Single substitutions in a minibinder designed against a bacterial DUF1795 domain-containing protein

Target sequence: MSKSYEGDGLQFQYPTSWTLEREENENGWGITIQSPGTAFVLIVCDQDMPDSEELADATLQALKNDYPGLEFDPVIEDLCGQPSVGHNIQFFSLDLGNSCKTRCVYSQEGTILILSQVSDLEIEKYGPAMQALSSSLKIDDE

Starting binder sequence: MTLLEEFIAAAGDGDPAAWDRAFQAFKPRFRSPDDAFQFRKAHRQWWIGAFRGWLRNPDRFLRRR

Modelled complex:
Amino acid sequence: MSKSYEGDGLQFQYPTSWTLEREENENGWGITIQSPGTAFVLIVCDQDMPDSEELADATLQALKNDYPGLEFDPVIEDLCGQPSVGHNIQFFSLDLGNSCKTRCVYSQEGTILILSQVSDLEIEKYGPAMQALSSSLKIDDE
Amino acid sequence: MTLLEEFIAAAGDGDPAAWDRAFQAFKPRFRSPDDAFQFRKAHRQWWIGAFRGWLRNPDRFLRRR
């Protein structure tokens, strides 16, 4: 069962059992979609329009500061019908492996960061829903 | 005070290493796997807040140097 979000030039679907919170600030907005477990998705718009590679790299460095032993692979792929850049990241925290994916893509309103994370223990349970959300994502370009 | 509340207080406003240290210190007191699950959820809430705070920081790109 899924729900649709529409707003901020953004559309996606997410499970009805997950919670969605939106906030905005001086330079953009953020949406947090949280599962009943540890899985979550963060979608953030930075209206200062940072370079997508710069935002992706800064996000990786912030995570490296949090988890110095993390492993990562750079990724370039199409998302929302346009190029995105980011990283696939693995780290340990609280005795559990975690998989984190970051993707940055431009939009008319700002530079969008999409961050999704799930623990290895829960990846089979929540991974498909996270992928479905990502596949449903649309960003207005006009 | 619940075990979860004591854990959150022990981790404080600390960095991820402080959360890991508190987790290790509380592990001997776990009564079930649910305790670890709740601790990880509390850490997620803290982390999301800290990360969103970082995103609002105008100097966020300077730390790449």
């Amino acid at each position: 069962m899924s729900k649709s979000y529409e707003g901020d030039g953004l559309q996606f679907q997410y499970p009805t059992s997950w919670t969605l919170e939106r906030e905005e600030n001086e330079n953009g907005w953020g949406i947090t979609i949280q599962s009943p477990g540890t899985a979550f998705v963060l979608i953030v718009c930075d209206q200062d329009m940072p370079d997508s590679e710069e935002l992706a790299d800064a996000t990786l460095q912030a995570l490296k500061n949090d988890y110095p032993g993390l492993e990562f692979d750079p990724v370039i792929e199409d998302l929302c019908g346009q190029p995105s850049v980011g990283h696939n990241i693995q780290f340990f925290s609280l005795d559990l492996g975690n998989s984190c994916k970051t993707r940055c893509v431009y939009s008319q309103e700002g530079t969008i960061l999409i961050l999704s994370q799930v623990s290895d223990l829960e990846i089979e349970k929540y991974g498909p829903a996270m992928q479905a959300l990502s596949s449903s994502l649309k960003i207005d370009d006009e | 005070m619940t075990l979860l509340e004591e854990f959150i207080a022990a981790a404080g406003d600390g960095d991820p290493a402080a959360w890991d240290r508190a987790f290790q210190a509380f592990k001997p007191r776990f009564r079930s796997p649910d305790d670890a699950f709740q601790f990880r959820k509390a850490h997620r809430q803290w982390w999301i807040g800290a990360f969103r705070g970082w995103l609002r920081n105008p100097d966020r790109f300077l730390r790449r140097r």

The starting design, a helical minibinder of 65 residues, laid its third helix across strands of the target bearing Phe40, Leu42, Val44, Leu113 and Leu115, beside a target helix bearing Ala58, Thr59, Ala62 and Leu63. Its second helix met the target's loop at Leu94 and Asp95, and its fourth lay near the target's Asp46 and Pro50. All structures and binding outcomes described here were computed, and none was measured in an assay. Each trial made one change to the baseline, the best design up to that point.

Trial 1. F61R made predicted binding stronger. In the binder's fourth helix, Phe61 had rested against the target's Pro50, Glu54, Leu55 and Ala58. Arginine gave up that packing and formed a salt bridge with the target's Asp46, which suggested that this acidic edge suited a positive charge better than an aromatic ring. F61R was carried into the baseline.

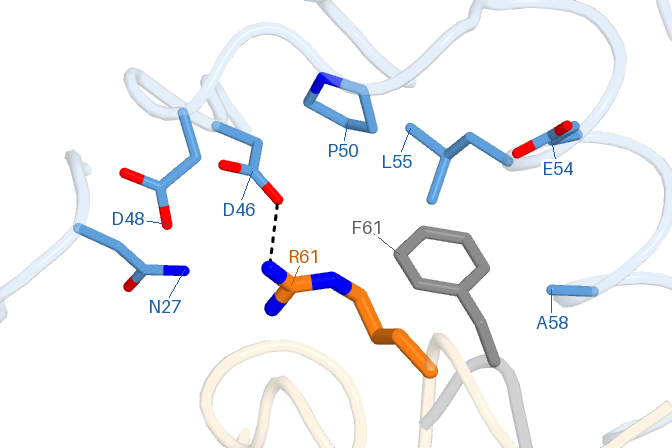
F61R near the target's Asp46, Pro50, Glu54, Leu55 and Ala58, with the old side chain in gray, the new one in orange and target residues in blue. In every panel, a dashed line is a polar contact in that particular model; the text goes by what most predictions agree on, which may be fewer bonds.

Trial 2. With L55Q included, the binder was predicted to underperform the baseline by a wide margin. Its Leu55, in the third helix, had packed against the target's Val44 and Leu113. Glutamine kept only Val44, the pose shifted, and the binder's Arg61 lost its salt bridge. A polar amide was probably a poor match for this nonpolar patch, and the change was discarded.

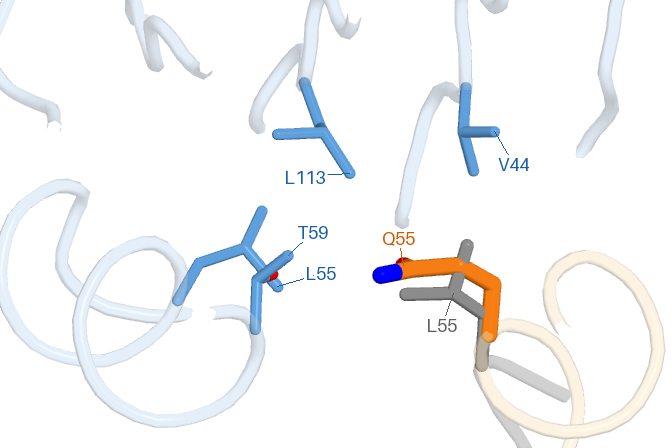
L55Q beside the target's Val44, Leu55, Thr59 and Leu113.

Trial 3. With L55G installed, the model gave a far inferior binder, and the baseline stood. Glycine, which has no side chain, only grazed the target's Val44, Asp46 and Leu55, and the binder's Arg56 lost its salt bridge with the target's Glu23. Glycine can also destabilize a helix, but the simplest reading of both substitutions was that this position needed hydrophobic bulk.

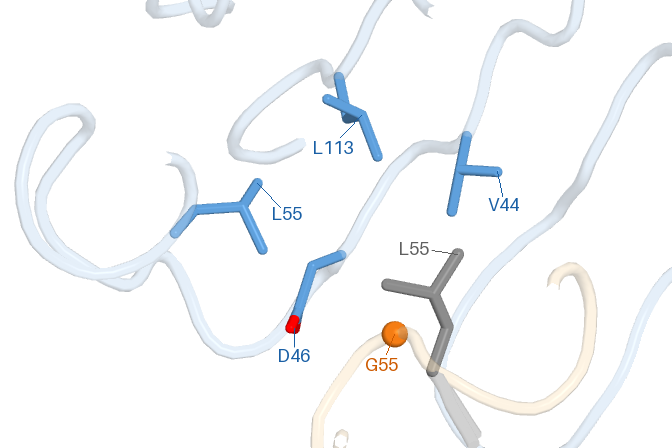
L55G with the target's Val44, Asp46, Leu55 and Leu113.

Trial 4. When edited by R40L, the binder was expected to bind much less strongly. Arg40, in the third helix, had hydrogen-bonded to the backbone of the target's Leu94 while lying against Leu94 and Leu96. Leucine packed against Thr38 and Leu96 but had no polar group to offer the backbone. Nonpolar contact alone appeared insufficient, and arginine was retained.

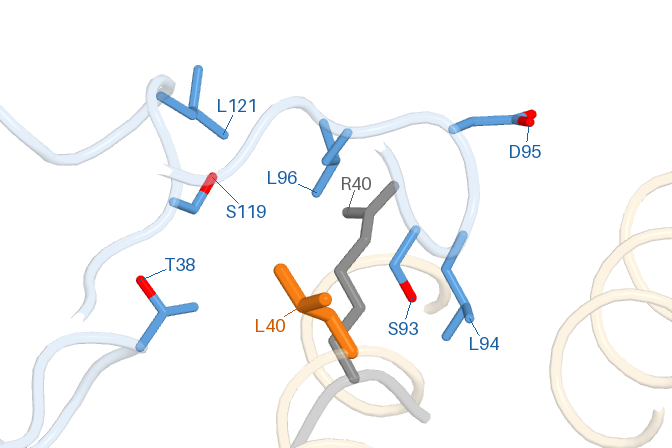
R40L among the target's Thr38, Leu94, Asp95 and Leu96.

Trial 5. Q24N made no appreciable difference to predicted binding and was not adopted. Gln24, in the second helix, had formed a hydrogen bond with the target's Asp95, which the shorter asparagine scarcely reached. That bond seemed dispensable, perhaps because the binder's Lys27 also engaged Asp95.

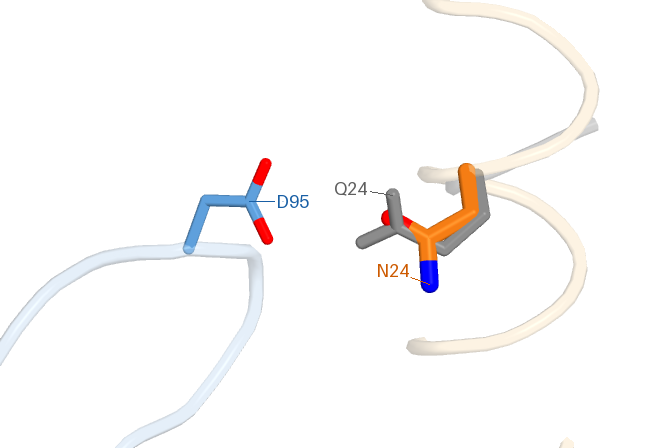
Q24N opposite the target's Asp95.

Trial 6. Carrying R40S, the binder fell far behind the baseline in predicted binding. Serine made only glancing contact with the target's Thr38, Leu94 and Leu96, losing both the packing and the backbone hydrogen bond of Arg40. The binder's Asp20 also lost its bond to the Leu94 backbone. Taken with R40L, this implied that the site wanted length and a hydrogen-bond donor together, so Arg40 stayed.

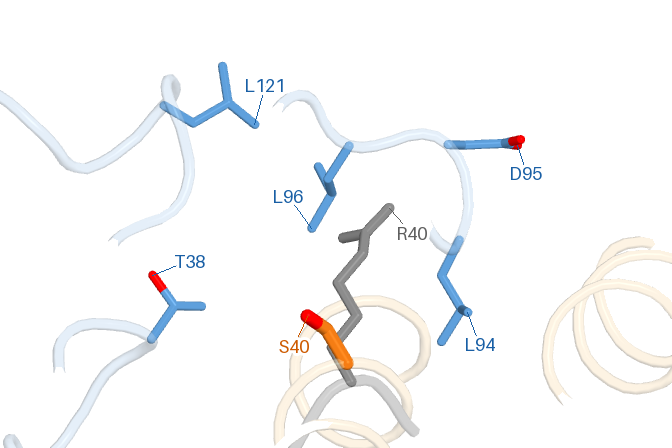
R40S with the target's Thr38, Leu94 and Leu96.

Trial 7. With H43Y in place, the design proved a superior binder in the model. His43, in the third helix, had packed only against the target's Leu94. Tyrosine kept that contact and both packed against and hydrogen-bonded to the target's Tyr67. Histidine had also bonded to Tyr67 in the L55Q, R40L and R40S variants without rescuing them, so the larger ring's packing may have contributed alongside the bond. H43Y joined F61R in the baseline.

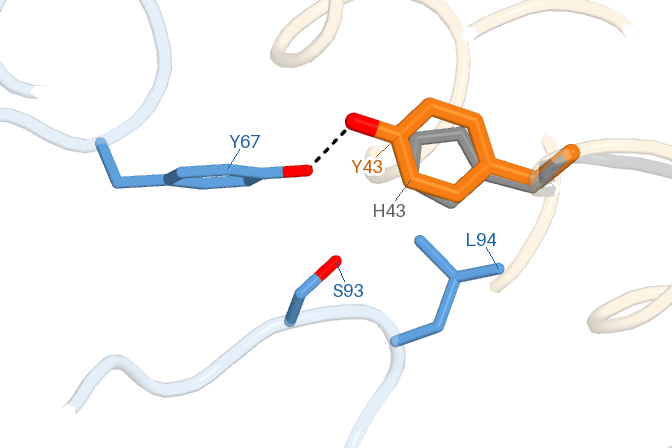
H43Y beside the target's Tyr67, Ser93 and Leu94.

Trial 8. Edited by R44Q, the binder was predicted to bind about as strongly as before. Arg44, in the third helix, had begun with hydrogen bonds to the target's Gln34 and the neighboring backbone, but in this baseline it only packed against Phe40. Glutamine preserved that packing and added contact with Thr38, including a backbone hydrogen bond. The positive charge seemed unnecessary, but the baseline was left unchanged.

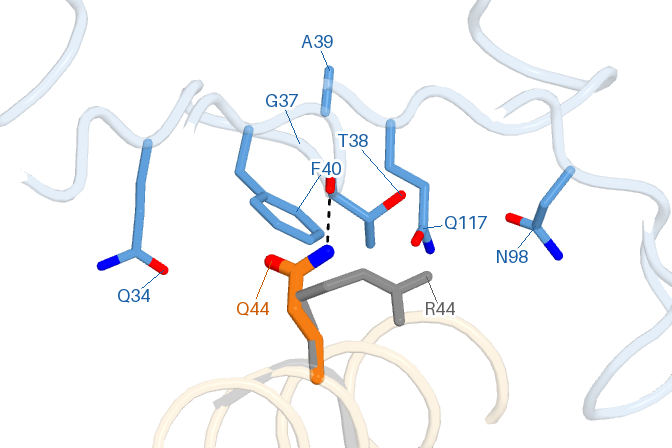
R44Q near the target's Gln34, Thr38 and Phe40.

Trial 9. L55F left predicted binding essentially the same and was not kept. Phenylalanine covered the target's Val44 and Leu113, as leucine had, and extended to its Cys45, Asp46 and Leu55. Set against glutamine and glycine, this supported a need for a sizeable hydrophobic side chain, with no evident reward for exceeding leucine.

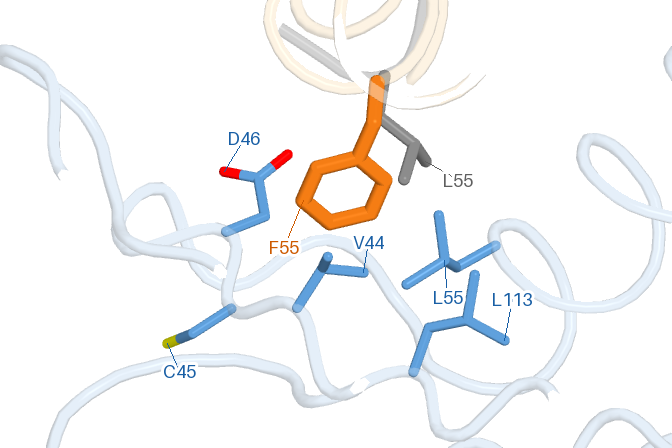
L55F against the target's Val44, Cys45, Asp46, Leu55 and Leu113.

Trial 10. With I48D included, the design was predicted to underperform the baseline. Ile48, in the third helix, had packed against the target's Thr32 and Phe40, whereas aspartate made only marginal contact with these and Leu42. The binder's Asp20 and Gln45 also lost hydrogen bonds. A carboxylate is costly to shield from water without a polar partner, a likely reason for the decline, and isoleucine was retained.

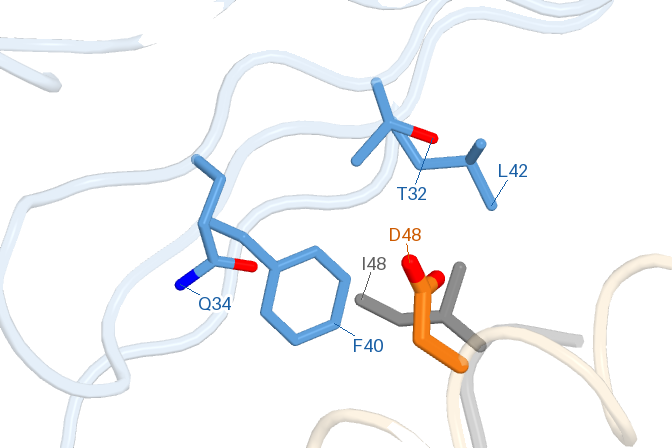
I48D over the target's Thr32, Phe40 and Leu42.

Trial 11. Installing F23D produced a markedly inferior binder in the prediction. Phe23, in the second helix, had lain against the target's Leu94 and Asp95. Aspartate still touched Leu94 and hydrogen-bonded to its backbone, but it brought a negative charge close to Asp95, and the binder's Asp20 lost its hold on Leu94. Repulsion and the missing ring plausibly outweighed the new bond. The change was rejected.

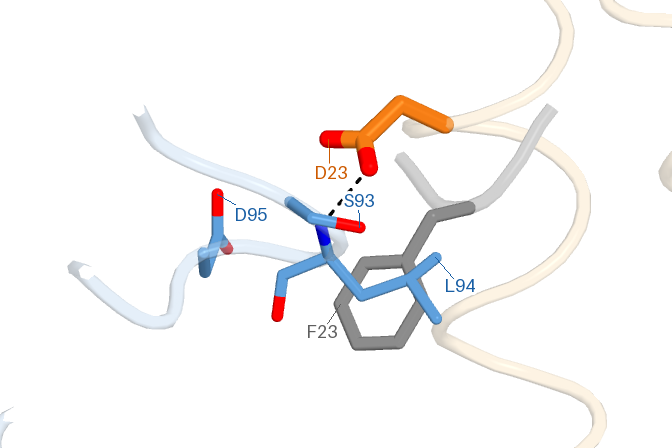
F23D by the target's Ser93, Leu94 and Asp95, with the old binder laid onto the new pose.

Trial 12. When edited by F23Y, the binder was expected to bind just as strongly. Tyrosine reproduced the packing of phenylalanine against the target's Leu94 and Asp95, and its hydroxyl added no bond to the target. Either uncharged ring apparently served, and Phe23 remained.

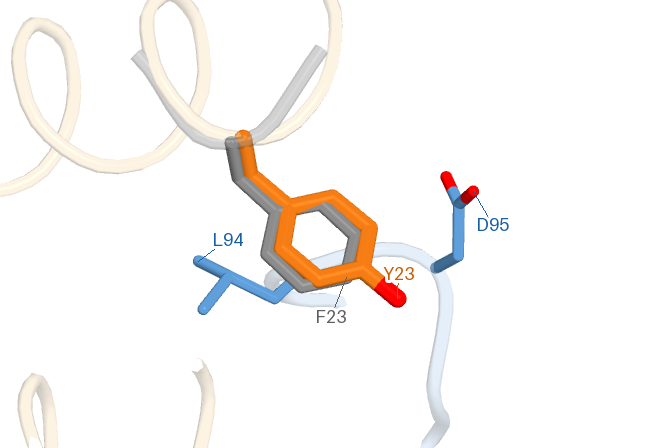
F23Y against the target's Leu94 and Asp95.

Trial 13. I48V made predicted binding little different. Valine, one carbon smaller than isoleucine, held on to the target's Phe40 but lost Thr32. Beside the aspartate result, this suggested that nonpolar contact with Phe40 mattered more than exact size. The baseline kept Ile48.

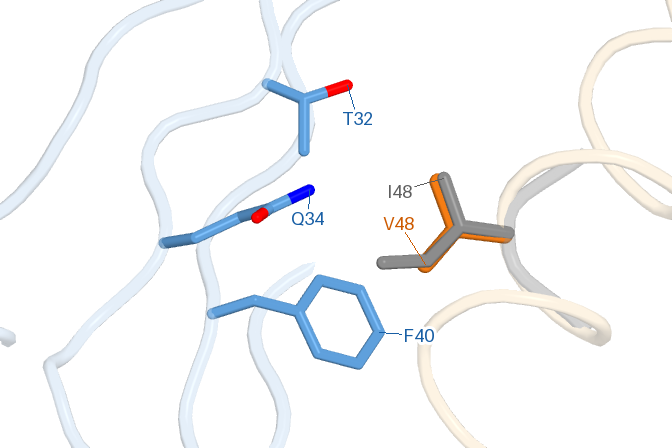
I48V with the target's Thr32, Gln34 and Phe40.

Trial 14. With R44F included, the binder tracked the baseline closely in predicted binding. Phenylalanine kept the contact with the target's Phe40 and reached Phe91 and Gln117, while the binder's Gln45 lost its hydrogen bond to the target's Gln34. Charged, polar and aromatic side chains had thus fared alike here, all of them touching Phe40. The change was not adopted.

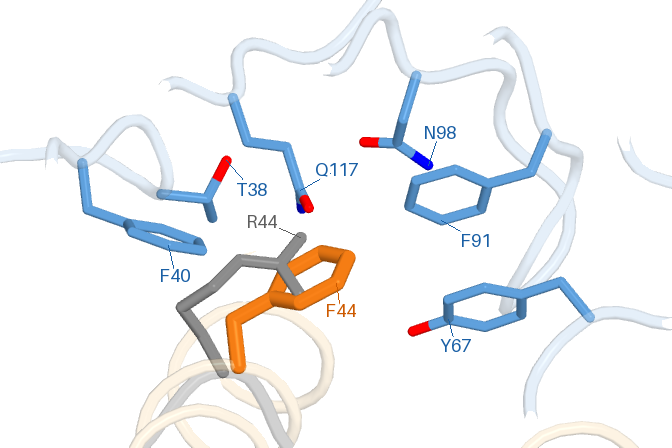
R44F among the target's Phe40, Phe91 and Gln117.

Trial 15. With W54F installed, the model gave an equivalent binder. Trp54, in the third helix, had spanned Ala58, Thr59 and Ala62 on the target's helix, while phenylalanine packed against Ala62 alone. The smaller ring was apparently sufficient, although the contacts did not explain why the lost coverage cost nothing. Trp54 was retained.

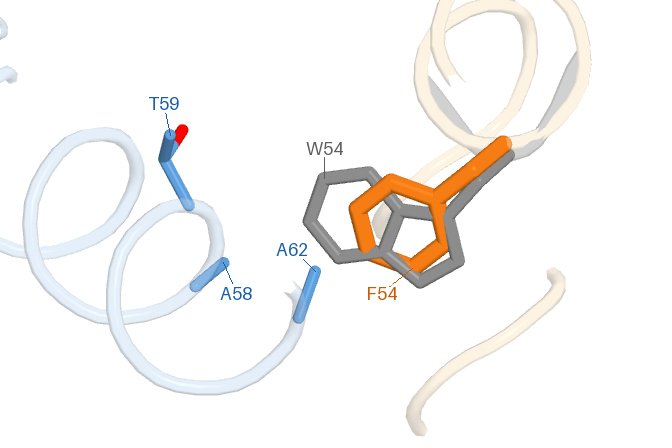
W54F facing the target's Ala58, Thr59 and Ala62.

Trial 16. Edited by F37M, the binder was predicted to bind with much the same strength. Phe37, in the third helix, had rested on the target's loop at Gly37 and Thr38. Methionine only brushed those residues, Leu121 and Glu122, while the binder's Lys41 moved against Gly37. The ring's packing seemed to contribute little, and the baseline stood.

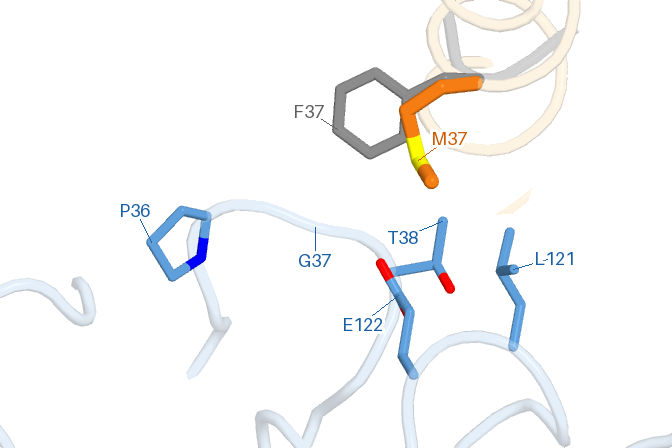
F37M near the target's Gly37, Thr38, Leu121 and Glu122.

Trial 17. R61K left predicted binding unchanged and was not carried forward. In this baseline the binder's Arg61 had only faint contact with the target's Asp46, whereas lysine formed salt bridges with Asp46 and Asp48. Since these brought no gain, the earlier advantage over phenylalanine may have come from positive charge near an acidic patch more than from any particular ion pair.

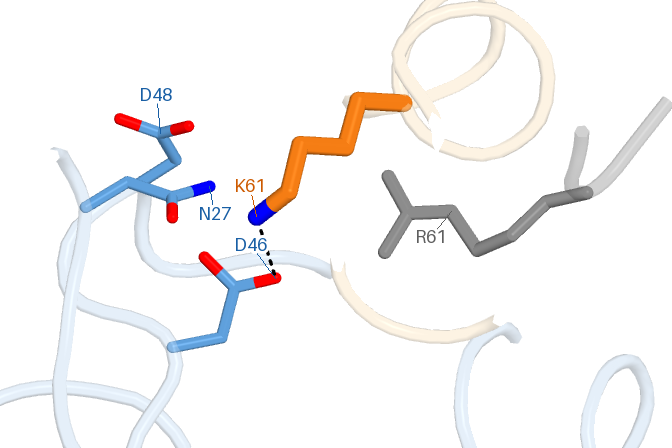
R61K near the target's Asp46 and Asp48, with the old binder laid onto the new pose.

Trial 18. Carrying D20N, the binder kept pace with the baseline in the model. Asp20, in the second helix, had packed against the target's Leu94 and hydrogen-bonded to its backbone, and asparagine retained only the packing. The bond therefore seemed expendable, and its loss was unlikely by itself to explain the results for R40S, I48D or F23D. Asp20 was kept.

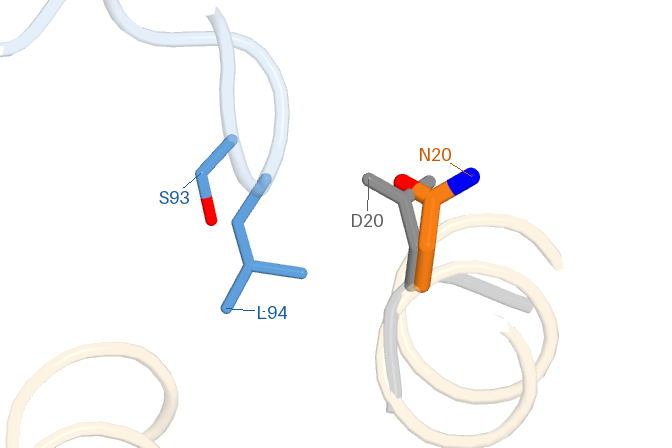
D20N beside the target's Ser93 and Leu94.

The best design overall combined F61R and H43Y. It was predicted to bind more strongly than the starting design, and its interface was modelled with confidence.

Final binder sequence: MTLLEEFIAAAGDGDPAAWDRAFQAFKPRFRSPDDAFQFRKAYRQWWIGAFRGWLRNPDRRLRRR

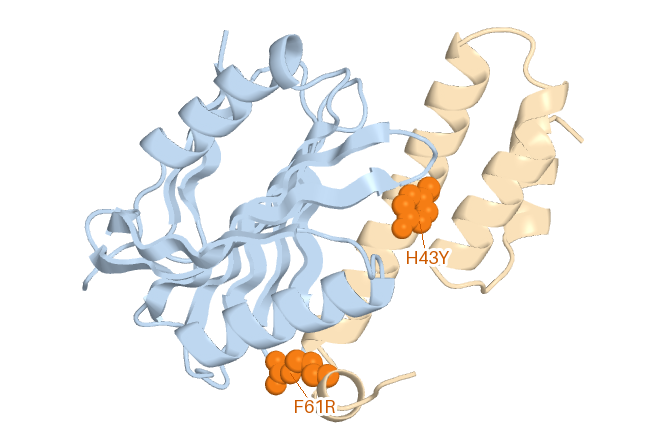
The final complex, with the target in pale blue, the binder in pale orange and the side chains that differ from the start as orange spheres.

Against this target, the predictions favored a hydrophobic third-helix face over the strands, together with close contact at the Leu94 loop. On the strands, binder position 55 needed leucine or phenylalanine against the target's Val44 and Leu113, and position 48 needed a nonpolar residue, isoleucine or valine, against Phe40. At the loop, the predictions favored arginine at position 40 to reach the Leu94 backbone, an aromatic ring at 23, and tyrosine at 43 to span Leu94 and Tyr67. Position 61 did best with arginine or lysine near the target's Asp46.

Binder positions 20, 24, 37, 44 and 54 tolerated the substitutions tried, and extra contacts at 44 brought no predicted gain. The binder's Trp47 and Phe51 lay on the hydrophobic surface, and its Lys27, Arg52 and Arg56 paired with the target's Asp95 or Glu23, but none was varied, so their importance remained untested. The predictions weighed most heavily against glutamine or glycine at 55, leucine or serine at 40, and a negative charge at 23 beside the target's Asp95, and less heavily against a negative charge at 48.